# Reading a minibinder's interface with ComK

The starting design is a 66-residue minibinder that lays a strand along a strand of its target, competence protein ComK from Sporosarcina, while two helices rest on neighbouring surfaces.

Target sequence: MKDEISLFISRTLALKSVHSGKYFSKIITMDGIYFSTLKPIDLLNKACLRHHSSKAGRKEAAKELLKYRQKTPFLISDEVGVFPTNGSKNPDCIWIFSHFFDAKRLDSKNTLLTFNNEITINVPVSLYTVTKQKTRLHTLLSHVQYSKNQYISEQSLFGVKEEHTKYDTESTD

Starting binder sequence: MSEAAARFLSGTLARAPLPRRKGDKRKTAKVTVMANGRVASAEISADATEEQIFPAFDRLLERIRQ

The two are predicted to dock like this:
Amino acid sequence: MKDEISLFISRTLALKSVHSGKYFSKIITMDGIYFSTLKPIDLLNKACLRHHSSKAGRKEAAKELLKYRQKTPFLISDEVGVFPTNGSKNPDCIWIFSHFFDAKRLDSKNTLLTFNNEITINVPVSLYTVTKQKTRLHTLLSHVQYSKNQYISEQSLFGVKEEHTKYDTESTD
Amino acid sequence: MSEAAARFLSGTLARAPLPRRKGDKRKTAKVTVMANGRVASAEISADATEEQIFPAFDRLLERIRQ
Repeated sequence: MKDEISLFISRTLALKSVHSGKYFSKIITMDGIYFSTLKPIDLLNKACLRHHSSKAGRKEAAKELLKYRQKTPFLISDEVGVFPTNGSKNPDCIWIFSHFFDAKRLDSKNTLLTFNNEITINVPVSLYTVTKQKTRLHTLLSHVQYSKNQYISEQSLFGVKEEHTKYDTESTD
Repeated sequence: MSEAAARFLSGTLARAPLPRRKGDKRKTAKVTVMANGRVASAEISADATEEQIFPAFDRLLERIRQ
């Protein structure tokens, strides 16, 4: 079951910095391009808060599992993750969400991502970097699935099911 | 929809259409601003660049504030 906010997060393809007028973020989604008055790190933290966590906590969990501390990808939820193309303080950093995409080398420092809905995104890093980051993100997603399968197999020991994010349902005003 | 996302994000959310693709014959595209539980929209050139879009966002936001 997904609410409107979770659906928006799940349909996001990429997130990057801008500084145009009052907007600090460009959000590329399957349904259009959005601009937000919040910075990318604040948007990511809010997305994590929707799932009862913080960006800092999600990032630290990813670092522990991956044993790699540079440009660390992280999970927003069990089904949605992101990886940065560059260090997060780099203004050219683009956060790529965990959707299927084909990647094509444009040159030694630029890669073209093509998503299933035909949206393309140029990223300012090599194909090698994109592939490495995508693999690291996949490792995180796979580990969660493995852990969930272990939890389901052991549910008689714990006796509970994790609650969905009910408070995330927005009421009409 | 995007209004709920704007409230959750505690800010202004402005929407522009995806860039035109091969075969897209539309001459205009809809831009939208969502803030403070309100929505405003306008048509702009489908060929508008990001720099051309932001003044439209400003005009829409002013409309919302009134």

Binder Ala14 and Ala16 pair through backbone hydrogen bonds with target Phe35 and Ile33. In the first helix, binder Phe8 lies against target Ile5, Lys46 and Arg50. In the second, binder Phe54 and Phe57 meet target Tyr23 and Phe35.

All structures and effects on binding described here are computed, not measured. Each variant carries one binder mutation, made in the best design so far and compared with it.

## The strand and its surroundings

What does Leu13 to Ile do in the binder's strand?

Prediction: The mutation is predicted to be neutral, and the starting design stays. Ile13 keeps leucine's contact with target Tyr34 but loses target Ser36, and the backbone of binder Thr12 stops hydrogen bonding to target Thr37. A similar hydrophobic side chain appears to serve equally well.

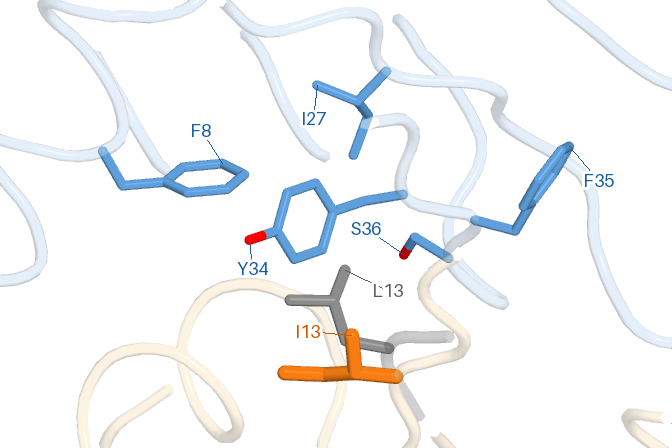
Leu13 to Ile, with the old side chain in gray, the new one in orange and target residues, including Tyr34 and Ser36, in blue. In every panel, a dashed line is a polar contact in that particular model; the text goes by what most predictions agree on, which may be fewer bonds.

How does Glu50 to Asp fare in the second helix?

Prediction: This variant is predicted to be deleterious. The shorter acid still forms a salt bridge with target Lys26 and touches target Phe35. Binder Thr12 loses its backbone hydrogen bonds, but that also happens in the neutral Ile13 variant, so the contacts offer no clear explanation.

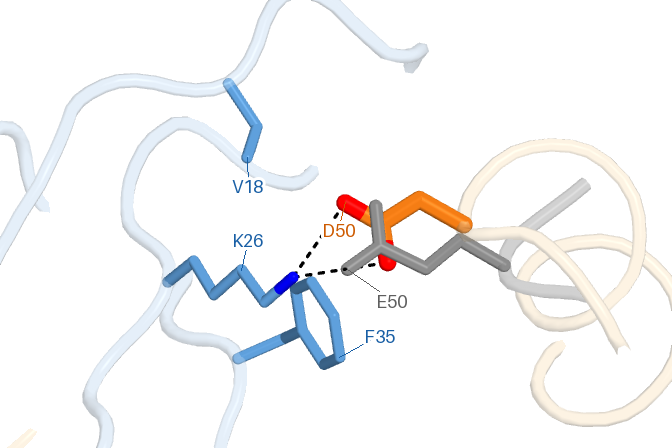
Glu50 to Asp, beside target Val18, Lys26 and Phe35.

What follows from Gly37 to Ile in a binder loop?

Prediction: A deleterious effect is predicted. Neither residue has a lasting contact with ComK, yet binder Leu18 leaves target Gly32 and Ile119. Glycine allows backbone angles that isoleucine resists, so the cost may arise indirectly, through the binder's shape.

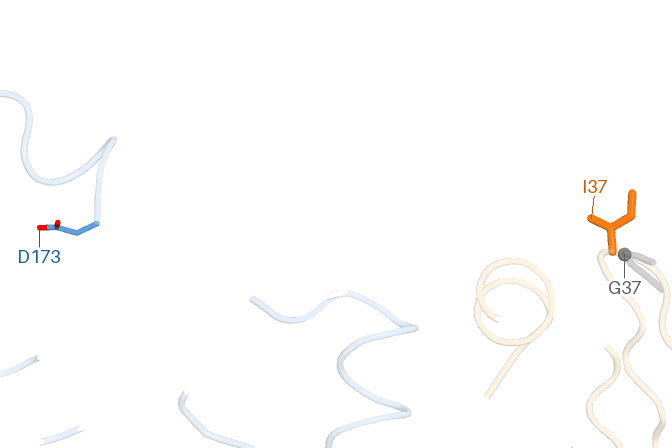
Gly37 to Ile, shown with target Asp173.

What is the effect of Thr12 to Tyr, just before the strand?

Prediction: It is predicted to be strongly deleterious. Threonine sits against target Tyr23 and Thr37 and hydrogen bonds to the latter through its backbone. With tyrosine, the binder cannot be placed reliably. The ring may be too bulky for this loop, though there are no dependable new contacts to confirm that.

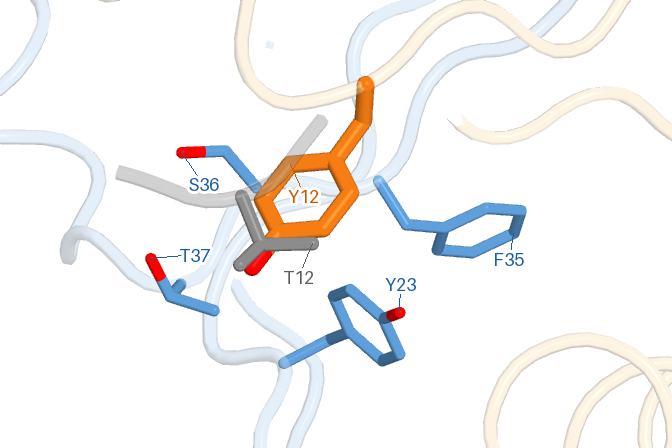
Thr12 to Tyr, with the variant overlaid on the earlier design's pose near target Tyr23 and Thr37.

How does the strand respond to Ala14 to Ile?

Prediction: The mutation is predicted to be strongly deleterious. Alanine touches target Tyr23 while its backbone pairs with target Phe35, whereas the variant's position on ComK is uncertain. Isoleucine branches right beside the backbone and may crowd the paired strands.

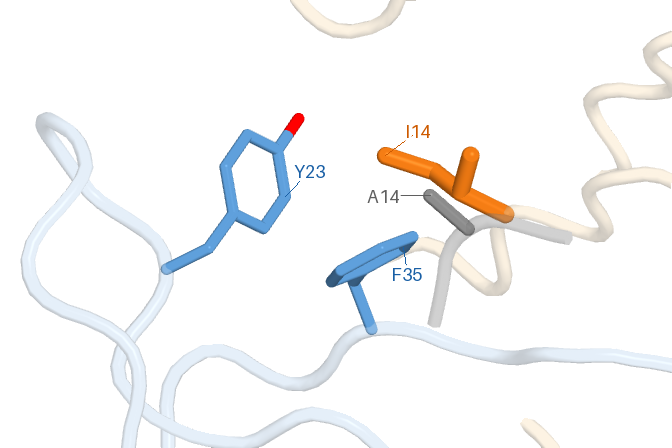
Ala14 to Ile, near target Tyr23 and Phe35.

What happens when Leu13 to Glu puts an acid in the strand?

Prediction: The computed effect is deleterious. Glu13 keeps target Tyr34 and loses target Ser36, just as the neutral isoleucine does. The difference therefore probably lies in chemistry, since a carboxylate is costly to shield from water against an aromatic ring.

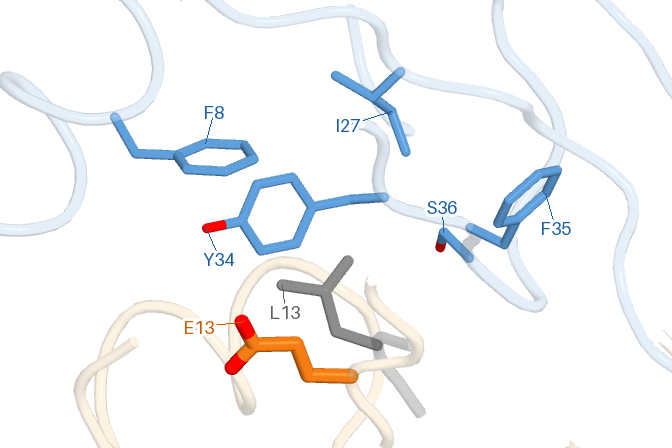
Leu13 to Glu, among target Phe8, Ile27, Tyr34 and Ser36.

How does Ala14 to Tyr fare in the strand?

Prediction: This mutation is predicted to be strongly beneficial, and the variant becomes the best design so far. Tyr14 preserves alanine's backbone pairing and its contact with target Tyr23, then adds packing against target Phe35 and a hydrogen bond to target Lys22. Unlike isoleucine, tyrosine is unbranched at its first side-chain carbon, which may let its flat ring reach the aromatic patch without crowding the strands.

Contacts also change elsewhere. Binder Ser2 and the backbone of binder Arg7 gain hydrogen bonds to target Glu4 and Lys46, respectively, while binder Thr12 loses its backbone bonds to target Thr37.

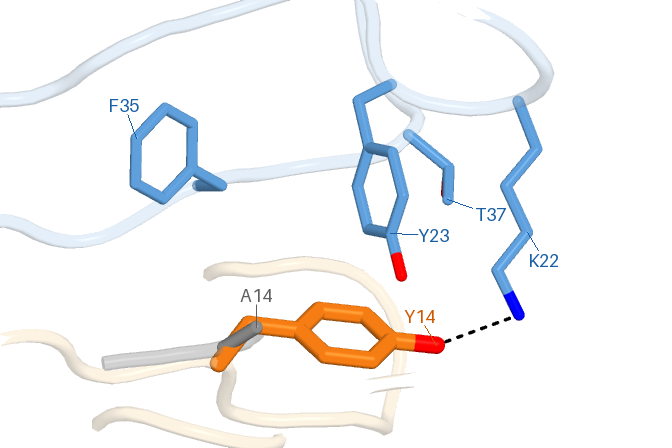
Ala14 to Tyr, with target Lys22, Tyr23, Phe35 and Thr37.

## The helices, the connecting loop and the strand

With Tyr14 carried forward, what does Leu9 to His do in the first helix?

Prediction: It is predicted to be deleterious. In the best design so far, Leu9 rests on target Phe8 and Tyr34. Histidine keeps target Phe8 and a hydrogen bond from its backbone to target Ser36, but trades target Tyr34 for Ile27. The backbones of binder Arg7 and Phe8 also lose their bonds to target Lys46. A polar ring may seat the helix less well on this hydrophobic surface.

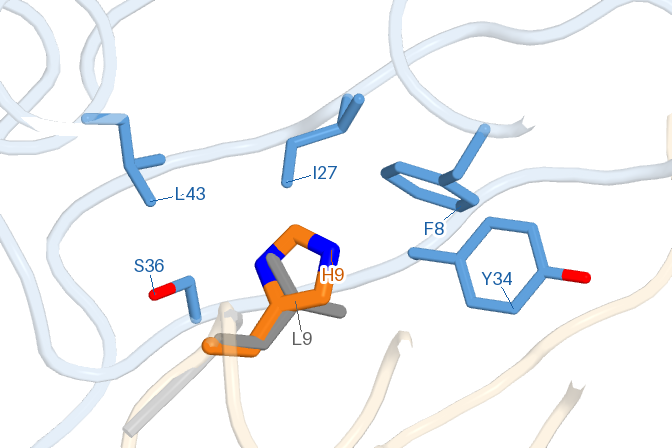
Leu9 to His, near target Phe8, Ile27, Tyr34 and Ser36.

What comes of Phe57 to Met in the second helix?

Prediction: A strongly deleterious effect is predicted. Methionine touches the same target residues, Tyr23 and Phe35, although binder Arg7 and Arg15 lose hydrogen bonds to target Lys46 and Tyr34. A flexible chain probably covers the two target rings less effectively than a rigid aromatic face.

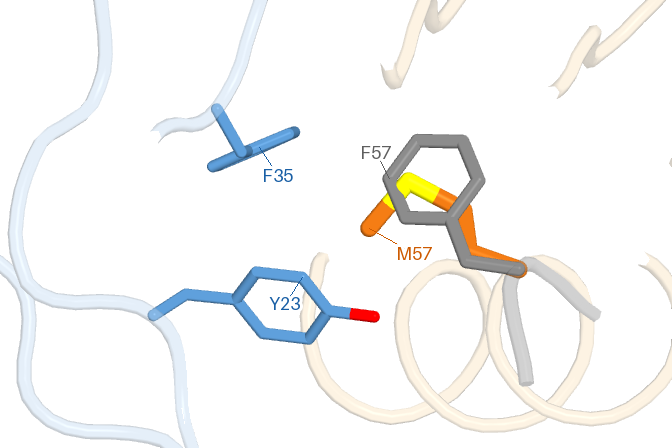
Phe57 to Met, beside target Tyr23 and Phe35.

How does Ser10 to Tyr affect the loop after the first helix?

Prediction: The variant is predicted to be strongly deleterious. Serine hydrogen bonds to target Thr37 and touches target Leu38. Tyrosine gives up both and lies against target Phe8, Ile27 and Leu43, while the first helix rearranges its contacts. The new hydrophobic packing apparently fails to repay the loss of a polar anchor.

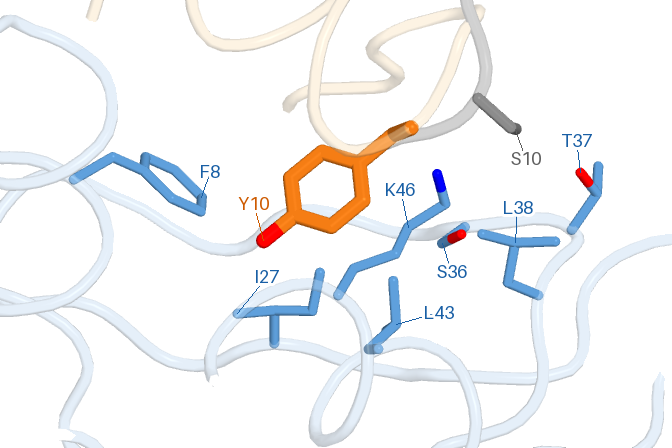
Ser10 to Tyr, with target Phe8, Ile27, Thr37, Leu38 and Leu43.

What does a positive charge in the strand, from Leu13 to Arg, bring?

Prediction: The mutation is predicted to be strongly deleterious. Arginine, like leucine, touches target Tyr34, but binder Tyr14 loses its hydrogen bond to target Lys22 and binder Arg21 loses a salt bridge with target Glu118. Together with the isoleucine and glutamate variants, this suggests that position 13 prefers a hydrophobic side chain to either charge.

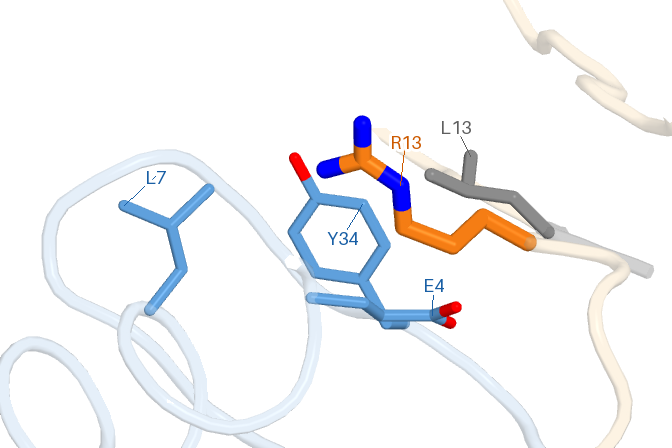
Leu13 to Arg, near target Glu4, Leu7 and Tyr34.

How does the first helix take Phe8 to Tyr?

Prediction: The effect is predicted to be neutral, so phenylalanine stays. Both rings contact target Ile5, Phe8, Ile9, Lys46 and Ala47. Tyrosine also touches target Leu43 and hydrogen bonds to its backbone. That bond may only offset the cost of taking a hydroxyl out of water.

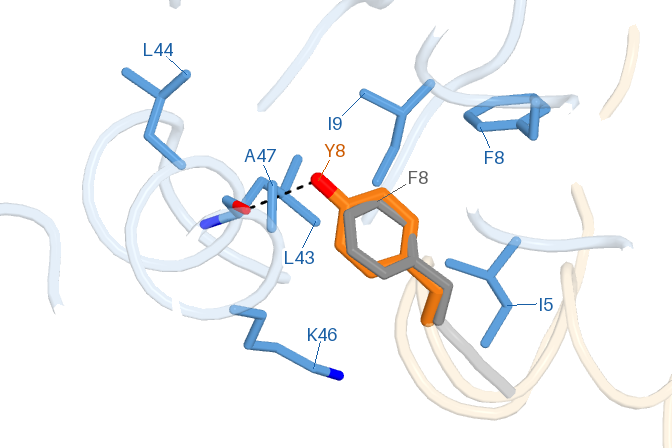
Binder Phe8 to Tyr, among target Ile5, Phe8, Ile9, Leu43, Lys46 and Ala47.

What results from Ser10 to Asp in the connecting loop?

Prediction: This mutation is predicted to be neutral and is not kept. Aspartate retains serine's hydrogen bond to target Thr37 and its contact with target Leu38, though binder Arg7 loses its backbone bond to target Lys46. Set beside tyrosine, it suggests that a small polar residue suits this spot.

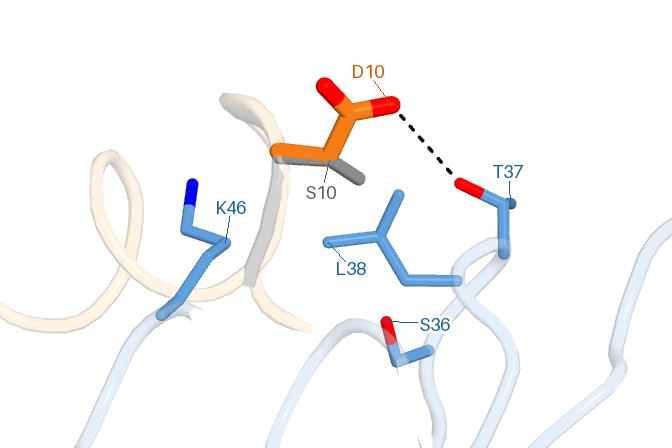
Ser10 to Asp, beside target Ser36, Thr37, Leu38 and Lys46.

## The second helix over target Tyr23 and Phe35

What is the outcome of Phe54 to Glu?

Prediction: It is predicted to be strongly deleterious. Phenylalanine spans target Ser20, Tyr23 and Phe35, and with glutamate no trustworthy arrangement of the complex emerges. Removing a ring and bringing a charge to a largely nonpolar patch could both contribute.

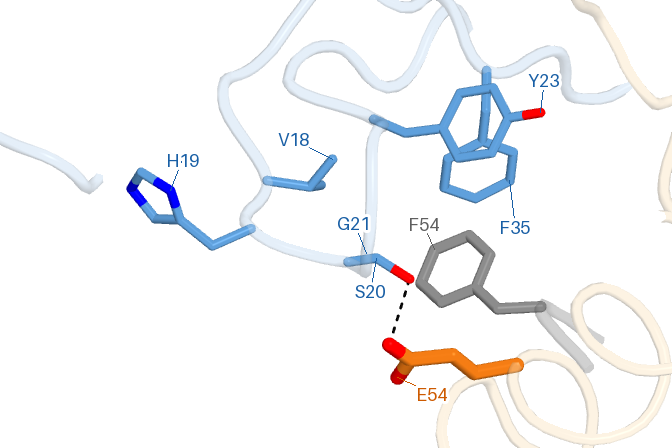
Phe54 to Glu, near target Val18, Ser20, Tyr23 and Phe35.

How does Phe54 to Met fare at the same site?

Prediction: The computed effect is again strongly deleterious. Methionine still reaches target Ser20, Tyr23 and Phe35, but binder Phe8 parts from target Phe8 and binder Ser10 loses its bond to target Thr37. As at position 57, hydrophobicity alone seems unable to replace the ring's shape.

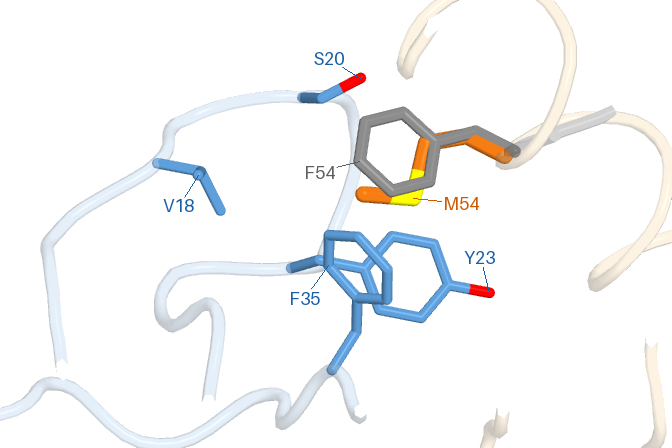
Phe54 to Met, with target Val18, Ser20, Tyr23 and Phe35.

What does Phe54 to Val do there?

Prediction: Valine is also predicted to be strongly deleterious. It touches only target Tyr23, leaving target Ser20 and Phe35 out of reach, and it generally fits poorly in helices. All three replacements point to a need for a broad aromatic side chain.

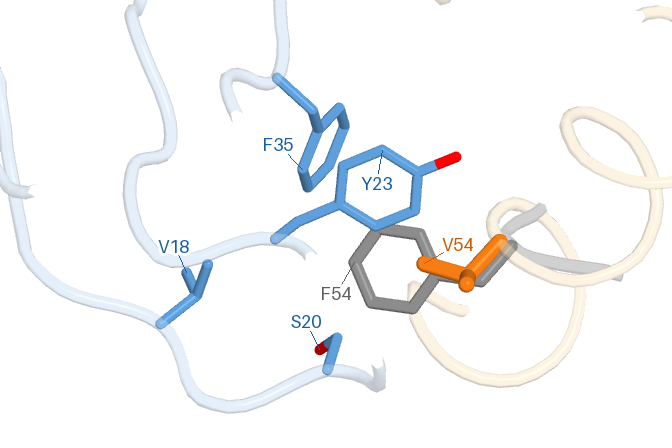
Phe54 to Val, beside target Val18, Ser20, Tyr23 and Phe35.

## The strand and the first helix

What follows from Arg15 to Leu in the strand?

Prediction: A neutral effect is predicted, and arginine remains. Leucine gives up hydrogen bonds to target Tyr34 and the backbone of target Asp31, but still lies against that tyrosine and adds target Gly32. The lost bonds may be worth little in competition with water, or the new packing may compensate.

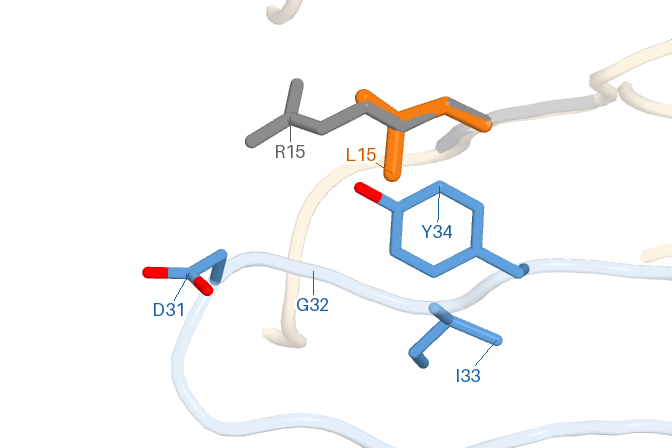
Arg15 to Leu, near target Asp31, Gly32, Ile33 and Tyr34.

How does Phe8 to Gln affect the first helix?

Prediction: The mutation is predicted to be deleterious. Glutamine leaves the site that phenylalanine fills among the target's helical residues and only grazes target Met1 and Lys2. The pose changes, with binder Ser10 now pairing with the backbone of target Lys2. Since tyrosine is tolerated, an aromatic ring probably holds this helix in place.

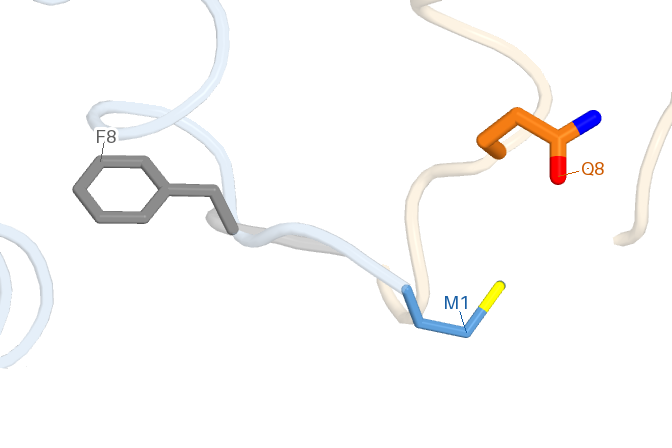
Binder Phe8 to Gln, with the old binder overlaid on the new pose near target Met1.

What is the effect of Ala5 to Ile in the first helix?

Prediction: This mutation is predicted to be beneficial and is carried forward. Alanine only brushes target Ile5 and Phe8, whereas isoleucine settles against target Phe8. The larger hydrophobic side chain plausibly fills space that alanine leaves open.

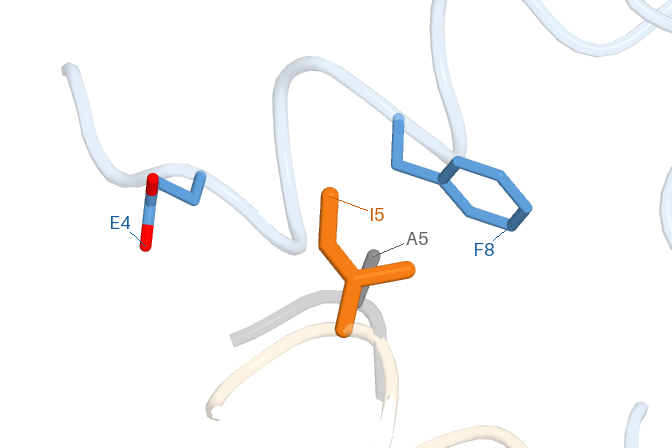
Ala5 to Ile, beside target Glu4 and Phe8.

## The whole interface

The best design overall combines Ala14 to Tyr with Ala5 to Ile and is predicted to bind far better than the starting design, in a confidently modelled complex.

Final binder sequence: MSEAIARFLSGTLYRAPLPRRKGDKRKTAKVTVMANGRVASAEISADATEEQIFPAFDRLLERIRQ

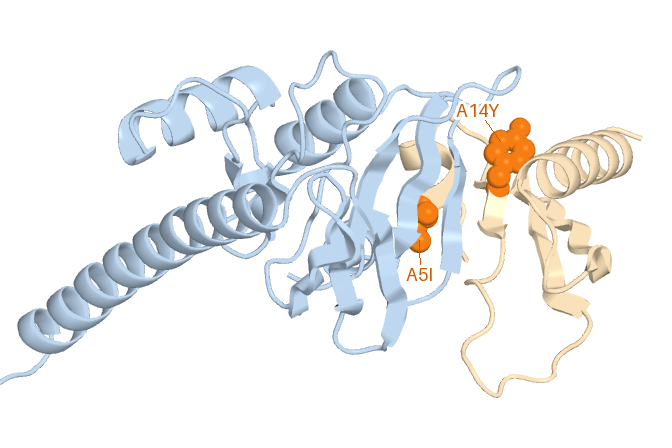
The final complex, with ComK in pale blue, the binder in pale orange and the changed binder side chains, Ile5 and Tyr14, as orange spheres.

The predictions favor a binder that covers target Tyr23 and Phe35 with aromatic rings at binder positions 14, 54 and 57, while the backbones of positions 14 and 16 pair with the target's strand. Tyrosine at 14 also reaches target Lys22. On the target's helical surface, they favor an aromatic ring at binder position 8, supported by isoleucine at 5 and leucine at 9.

Around these anchors, binder position 10 suits serine or aspartate, able to hydrogen bond to target Thr37, and position 13 suits leucine or isoleucine against target Tyr34. Glutamate is preferred to aspartate at 50, opposite target Lys26, while position 15 accepts either arginine or leucine.

The predictions argue against replacing the binder's rings at 8, 54 or 57 with nonaromatic side chains, placing a charge at 13 or histidine at 9, and putting bulky tyrosine at loop positions 10 or 12. They also disfavor branched isoleucine at 14 or in place of binder Gly37, even though that glycine makes no lasting contact with ComK.